Designing a Minibinder for a Carboxypeptidase Regulatory-like Domain

The starting design was a 64-residue minibinder with four helices, and it had no dependable placement on its target, a carboxypeptidase regulatory-like domain-containing protein from Planctomycetota. All structures and binding effects here were computed rather than measured, and could be mistaken.

Target sequence: MGHSRRAIAFLCLSGVLLSGCGGDPLGRHAISGTVTLDGAPVENGTISFQPVDQGTTSSGTAFTGGTYSLSQENGLPVGKYLVTINAPKPGTGGTPSPDALPGDPLPPPQELIPPEWNVKSDQTIEVKEGGPFEFNFEIVTKRR

Starting binder: SPFDYKRFIYFMYYYFRYNYGDEDIMELFKKYIKKGDFEELYEELKDILGANHIEYLKSLYLSQ

Modelled complex:
Amino acid sequence: MGHSRRAIAFLCLSGVLLSGCGGDPLGRHAISGTVTLDGAPVENGTISFQPVDQGTTSSGTAFTGGTYSLSQENGLPVGKYLVTINAPKPGTGGTPSPDALPGDPLPPPQELIPPEWNVKSDQTIEVKEGGPFEFNFEIVTKRR
Amino acid sequence: SPFDYKRFIYFMYYYFRYNYGDEDIMELFKKYIKKGDFEELYEELKDILGANHIEYLKSLYLSQ
């Protein structure tokens, strides 16, 4: 039994007949956009959306090539969401240092994304009935 | 076999130490590691960091 949340199985049970165009009983909207770090696409990353208000579920996806996409069935209902973004630095983590002793833990991956977009995130989006449904994130790490 | 909370907690400890060096979170890790209640520490960290962030870190851990 994986950690596939059994809550996903409940997504199809709302029998609400809305006169809206979407037809999804949970009111989920497909969401997409871009993620850049210092002007360059984030080549491999993870983006997550956690509801700020009670009553909706979180969602997210791994992505490549600086673009992310949530299908409608993994999408977001109307509401406010805390955004977190992570990206491991390529070639870091999992390889013991030359000086490692037997039993030493493997080095963890280095995080490319600044803490203001993950551990200390206060970055939010609001999903509204009429859109937009594209949310682009321009992350800046350097000051000169 | 059951999920190894101890090993995952140590992975997170080193992840935070290497990437952030945050003194306050390091003291939290030391407190609960000394107590030896790693499942309780896992639940505490989930409340502090958010479930989405814990799932990300777990995916990194499991991919090693």

Each design was made from the current lead, initially this binder, and compared with it. Replacements always refer to the binder.

The first design changed Y to I at position 15, E to D at 55 and Q to R at 64, and predicted affinity turned out lower. These sites lay in helix 1, helix 4 and the terminal loop. Neither version docked reliably, so contacts could not explain the loss.

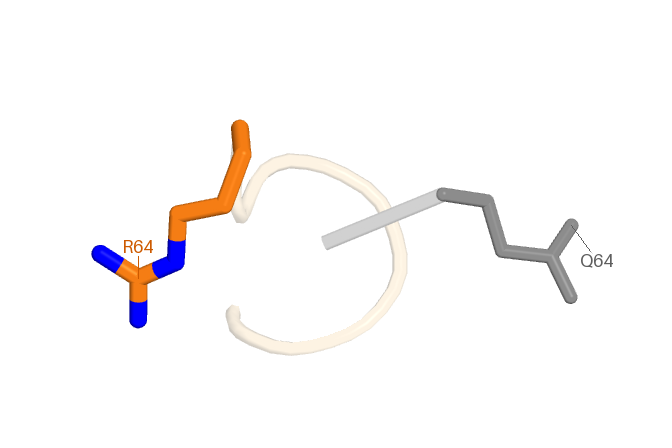
Q to R at position 64, with the old binder laid onto the new pose, the old side chain gray and the new orange; target residues, blue elsewhere, are too distant to draw. Only one of the repeated predictions is pictured each time, with dashes for its possible hydrogen bonds; only those that persist from model to model count as bonds in the text.

Replacing Y with N at position 14 and Y with T at 20 had essentially no computed effect on binding. Helix 1 gave up two aromatic rings, and the binder still found no definite site.

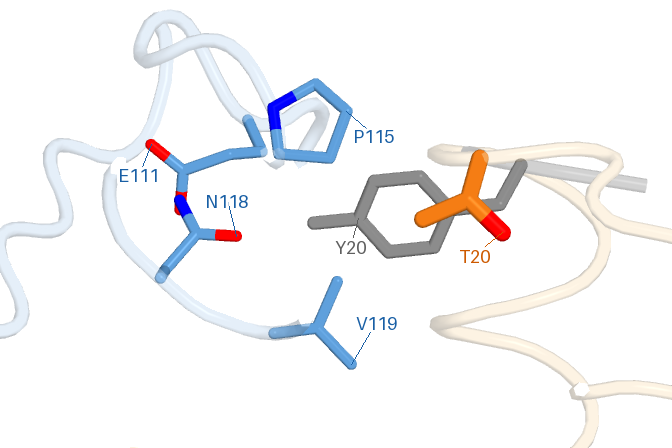
Y to T at position 20, with target E111, P115, N118 and V119.

Y to F at position 20 with Y to I at 56 was judged a probable loss in affinity. Both removed hydroxyl groups, but the placement remained too uncertain to suggest a cause. The starting design stayed the lead.

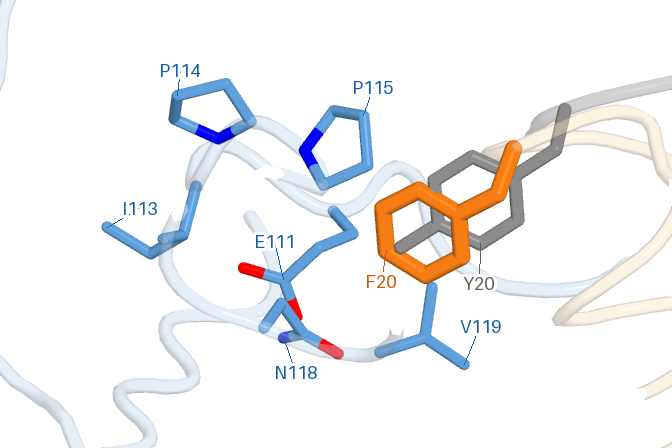
Y to F at position 20, with target E111, I113, P114, P115, N118 and V119.

After H to E at position 53, predicted affinity was much higher. The binder now settled in a defined position, where E53, in helix 4, hydrogen-bonded to target N86 and lay against N118 and V119. A carboxylate is a good acceptor for an asparagine amide, and this pairing may have anchored the helix. The design became the current lead.

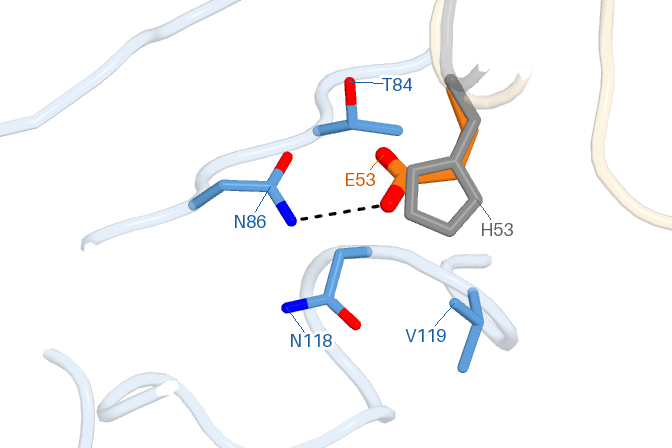
H to E at position 53, with target T84, N86, N118 and V119.

The design with Y to N at position 14, L to F at 45 and E to R at 53 underperformed the lead in modelled binding. R53 exchanged the bond to target N86 for one to the N118 backbone and contact with T84. N14 only grazed target P108, where tyrosine had rested, and position 45 stayed outside the interface. Despite new contacts from binder Y20 and N52, losing the N86 bond may have been costly, though the replacements could not be separated.

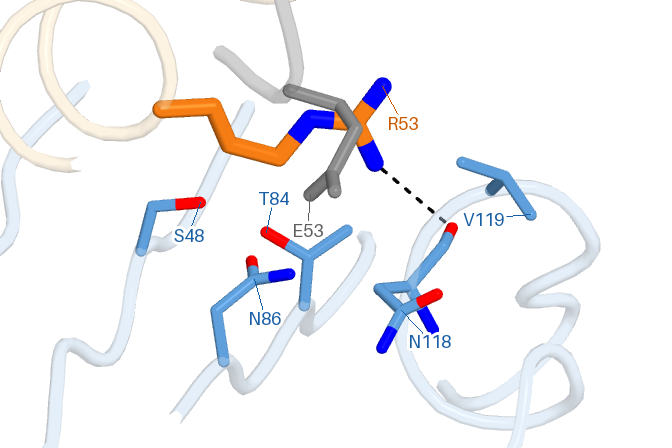
E to R at position 53, with target S48, T84, N86, N118 and V119.

Following Y to N at position 56, predicted affinity turned out far lower. The tyrosine, in helix 4, had covered target T46 and N86, and without it the binder lost its defined placement. Asparagine was presumably too small to cover this strand surface.

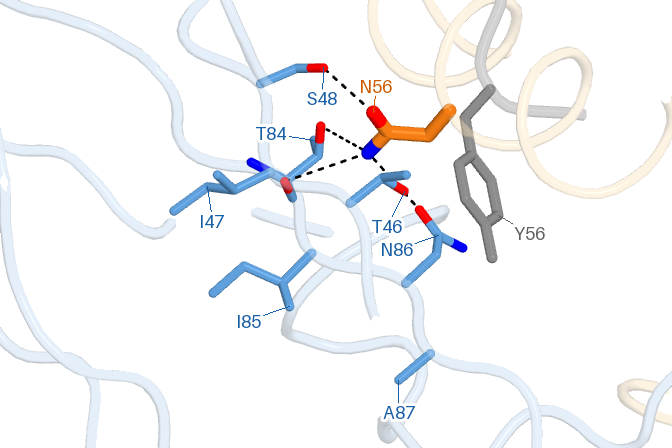
Y to N at position 56, with target T46, S48, T84 and N86 among the residues drawn.

The computed effect of F to P at position 16 with N to R at 19 was strongly unfavorable. F16 had leaned on target V119, while N19 had fitted against Q110 and E111, bonding to the latter's backbone. Docking became unreliable. Proline could have disrupted helix 1, and arginine may have been too long for the backbone bond.

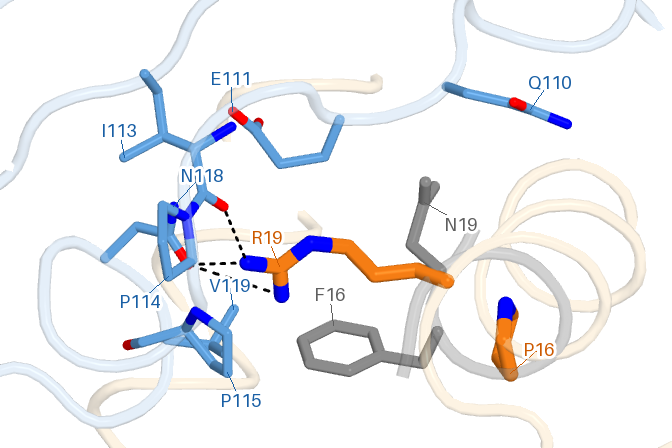
F to P at position 16 and N to R at 19, with target Q110, E111, P115 and V119 among the residues drawn.

Y to N at position 14, F to L at 16 and F to Y at 38 together gave a probable gain in affinity. N14 kept contact with target P108, L16 only brushed V119, and position 38, in helix 3, made no lasting target contact. Binder Y18 newly met target Q110, perhaps because smaller neighbors let helix 1 shift. No single replacement could be credited, and all three entered the lead.

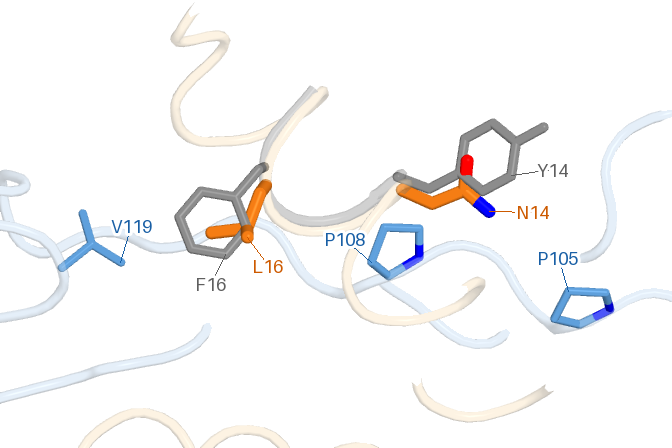
Y to N at position 14 and F to L at 16, with target P105, P108 and V119.

After Y to V at position 15 and N to L at 19, expected affinity was much lower. Y15 had rested on target P108 and hydrogen-bonded to E111, while N19 had bonded to the backbone of P109 and E111. Purely hydrocarbon side chains could make none of these bonds, which may explain why the binder no longer held its place.

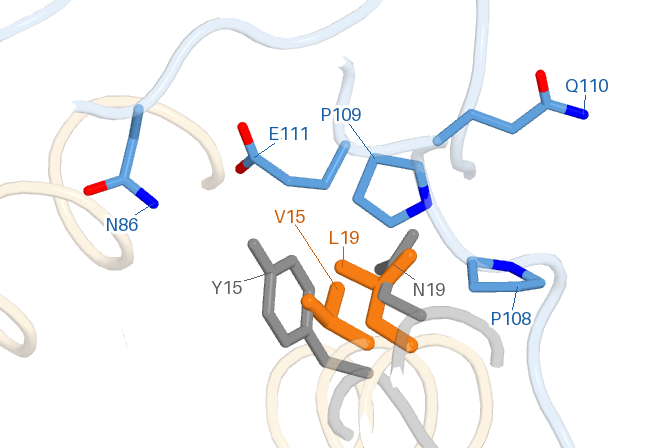
Y to V at position 15 and N to L at 19, with target N86, P108, P109, Q110 and E111.

The design with Y to A at position 15 and Y to H at 56 fell far short of the lead in predicted binding. Alanine removed the ring that met target P108 and E111, and histidine offered a smaller, more polar ring to T46 and N86. Either could have unsettled the complex, whose arrangement became uncertain.

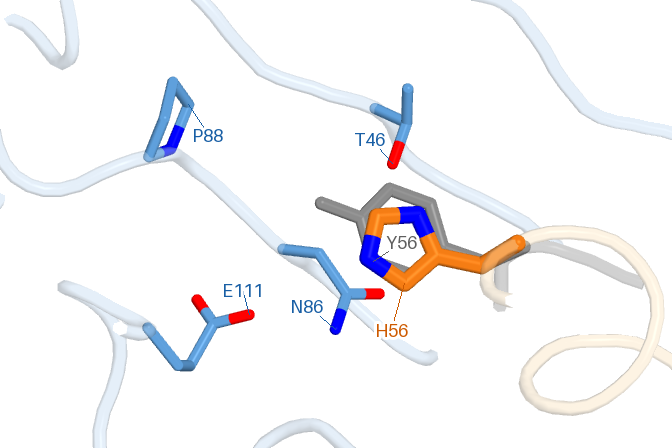
Y to H at position 56, with target T46, N86, P88 and E111.

With F to Y at position 11, N to D at 19 and E to A at 53, modelled affinity turned out much lower. F11 had contacted target P109. Aspartate lacked asparagine's ability to donate a side-chain hydrogen bond, and alanine could not bond to target N86. No reliable docking survived, and the blame could not be divided.

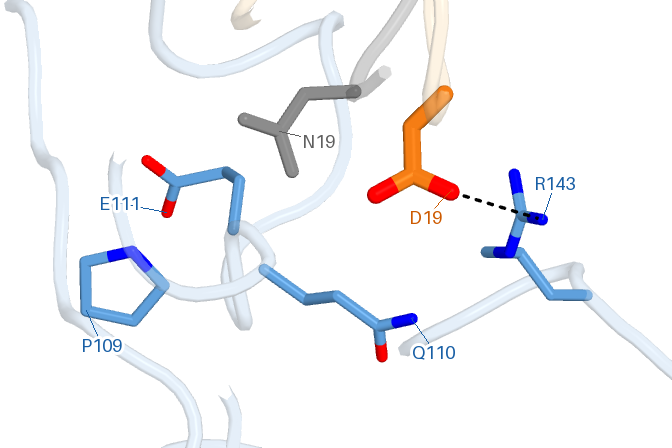
N to D at position 19, with target P109, Q110, E111 and R143.

N to D at position 52 had little or no predicted effect. N52, in helix 4, had touched target S48 and hydrogen-bonded to S58 and, through its own backbone, Q50. D52 kept these interactions and added bonds to S48 and the Q50 backbone. Serine hydroxyls suit either side chain, and the cost of stripping water from a charge may have offset the additions. The lead kept N52.

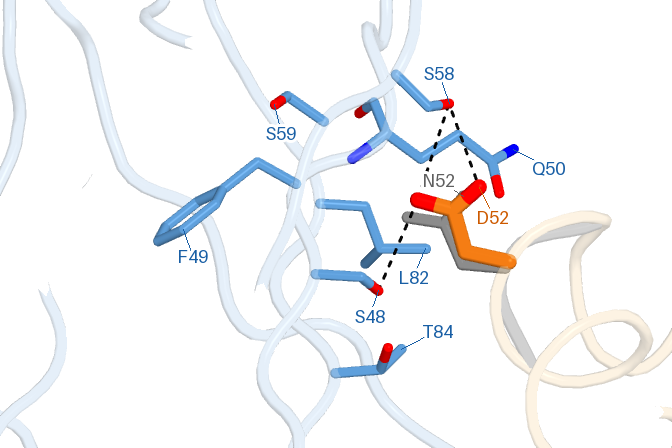
N to D at position 52, with target S48, Q50 and S58 among the residues drawn.

A to E at position 51 probably made no real difference to computed affinity. The A51 backbone had bonded to target Q50, which E51 hardly reached, while binder D22 gained a salt bridge to target K120. These changes may have balanced, and A51 was retained.

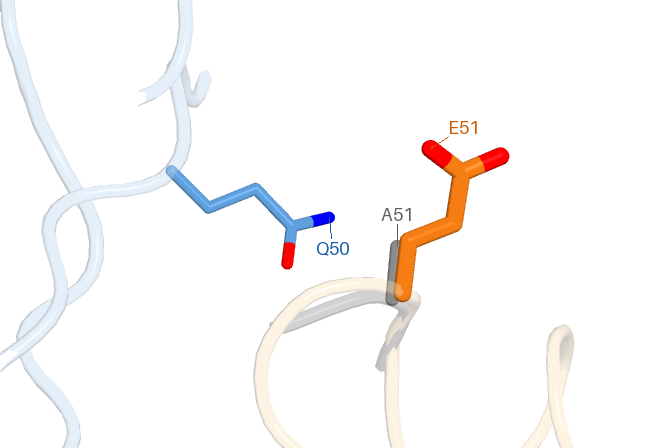
A to E at position 51, with target Q50.

After Y to E at position 20 and Y to T at 56, predicted affinity was far lower. Y20 had lain across target P115, V119 and K120, and Y56 across T46 and N86. The binder's position became indefinite, plausibly because neither replacement offered a broad ring.

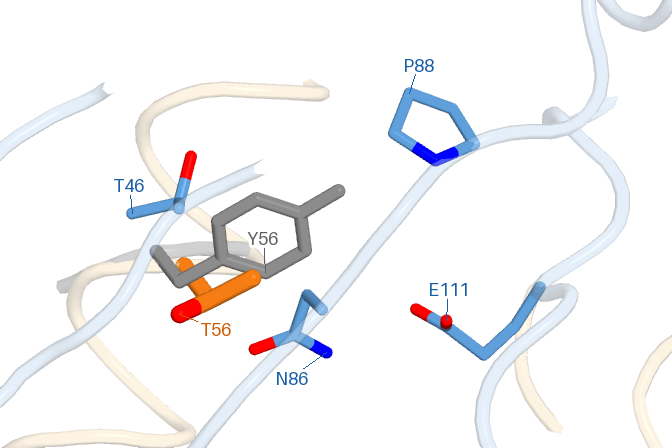
Y to T at position 56, with the variant laid onto the earlier pose and target T46, N86, P88 and E111 drawn.

The design with N to Y at position 19 greatly underperformed the lead in modelled binding. Tyrosine lost the bonds to the backbone of target P109 and E111 and scarcely met E111, while binder Y18 left Q110. New contacts from binder R7 and L16 did not compensate. Made alone, this replacement suggested that the site needed a small amide.

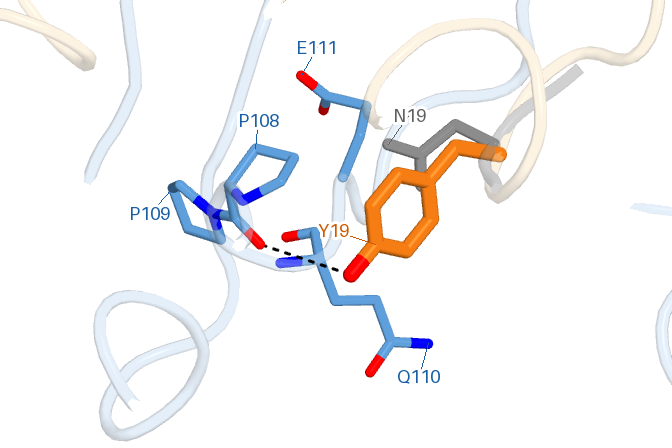
N to Y at position 19, with target P108, P109, Q110 and E111.

Following R to N at position 7 and L to E at 60, expected affinity turned out lower. Position 7 had no persistent target contact in either form. L60, in helix 4, had nestled against target P109, whereas E60 only skimmed P88 and P109. A charged group probably suited these nonpolar rings less well, though it was not tested alone.

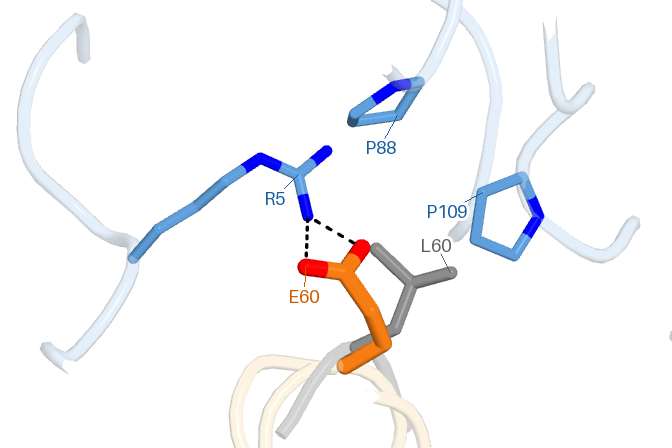
L to E at position 60, with target R5, P88 and P109.

The predicted effect of K to E at position 30 with L to W at 49 was favorable. Position 30, in helix 2, stayed clear of the target. W49, in helix 3, kept leucine's contact with target V119 and added a bond to its backbone, as an indole NH can. Binder L16 regained V119, and Y20 met E111 and bonded to the I113 backbone. The contacts pointed toward tryptophan without isolating it, and both replacements were kept.

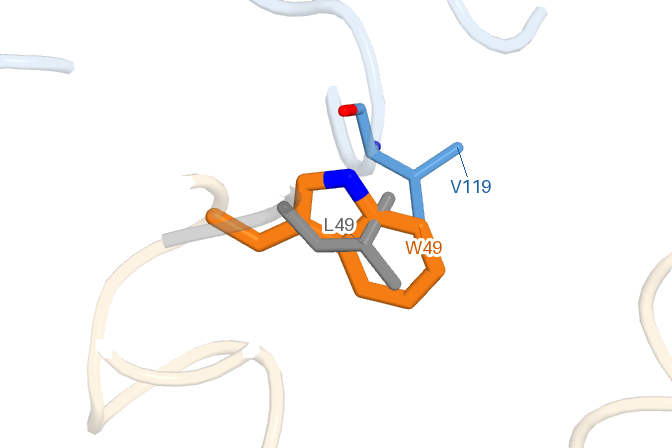
L to W at position 49, with target V119.

This design was the best overall, with a confidently modelled interface and far better predicted binding than the start. It carried N14, L16, E30, Y38, W49 and E53.

Final binder: SPFDYKRFIYFMYNYLRYNYGDEDIMELFEKYIKKGDYEELYEELKDIWGANEIEYLKSLYLSQ

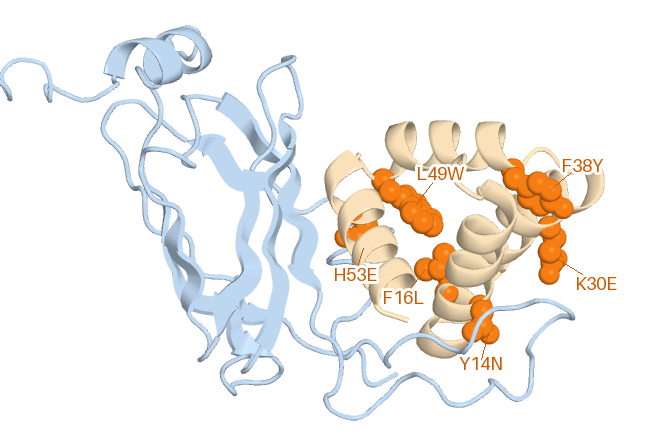
The final complex, with the target pale blue, the binder pale orange and side chains differing from the start as orange spheres.

The predictions favored a binder that gripped both the target's strands and its proline-rich loop. On the strands, they favored an acceptor, E53, for target N86, a broad ring, Y56, over T46 and N86, and either N or D at position 52 beside S48. Along the loop, they favored the small amide of N19 against the P109 and E111 backbone. The evidence was clearest at positions 19, 53 and 56.

Combined replacements also supported rings able to hydrogen-bond: Y15 at target P108 and E111, Y20 along P114 to V119, and W49 at V119, with binder D22 pairing with target K120 nearby. The predictions argued against bulk at position 19, shrinking Y56 or giving up E53, and more tentatively against proline within helix 1 or a charge at position 60.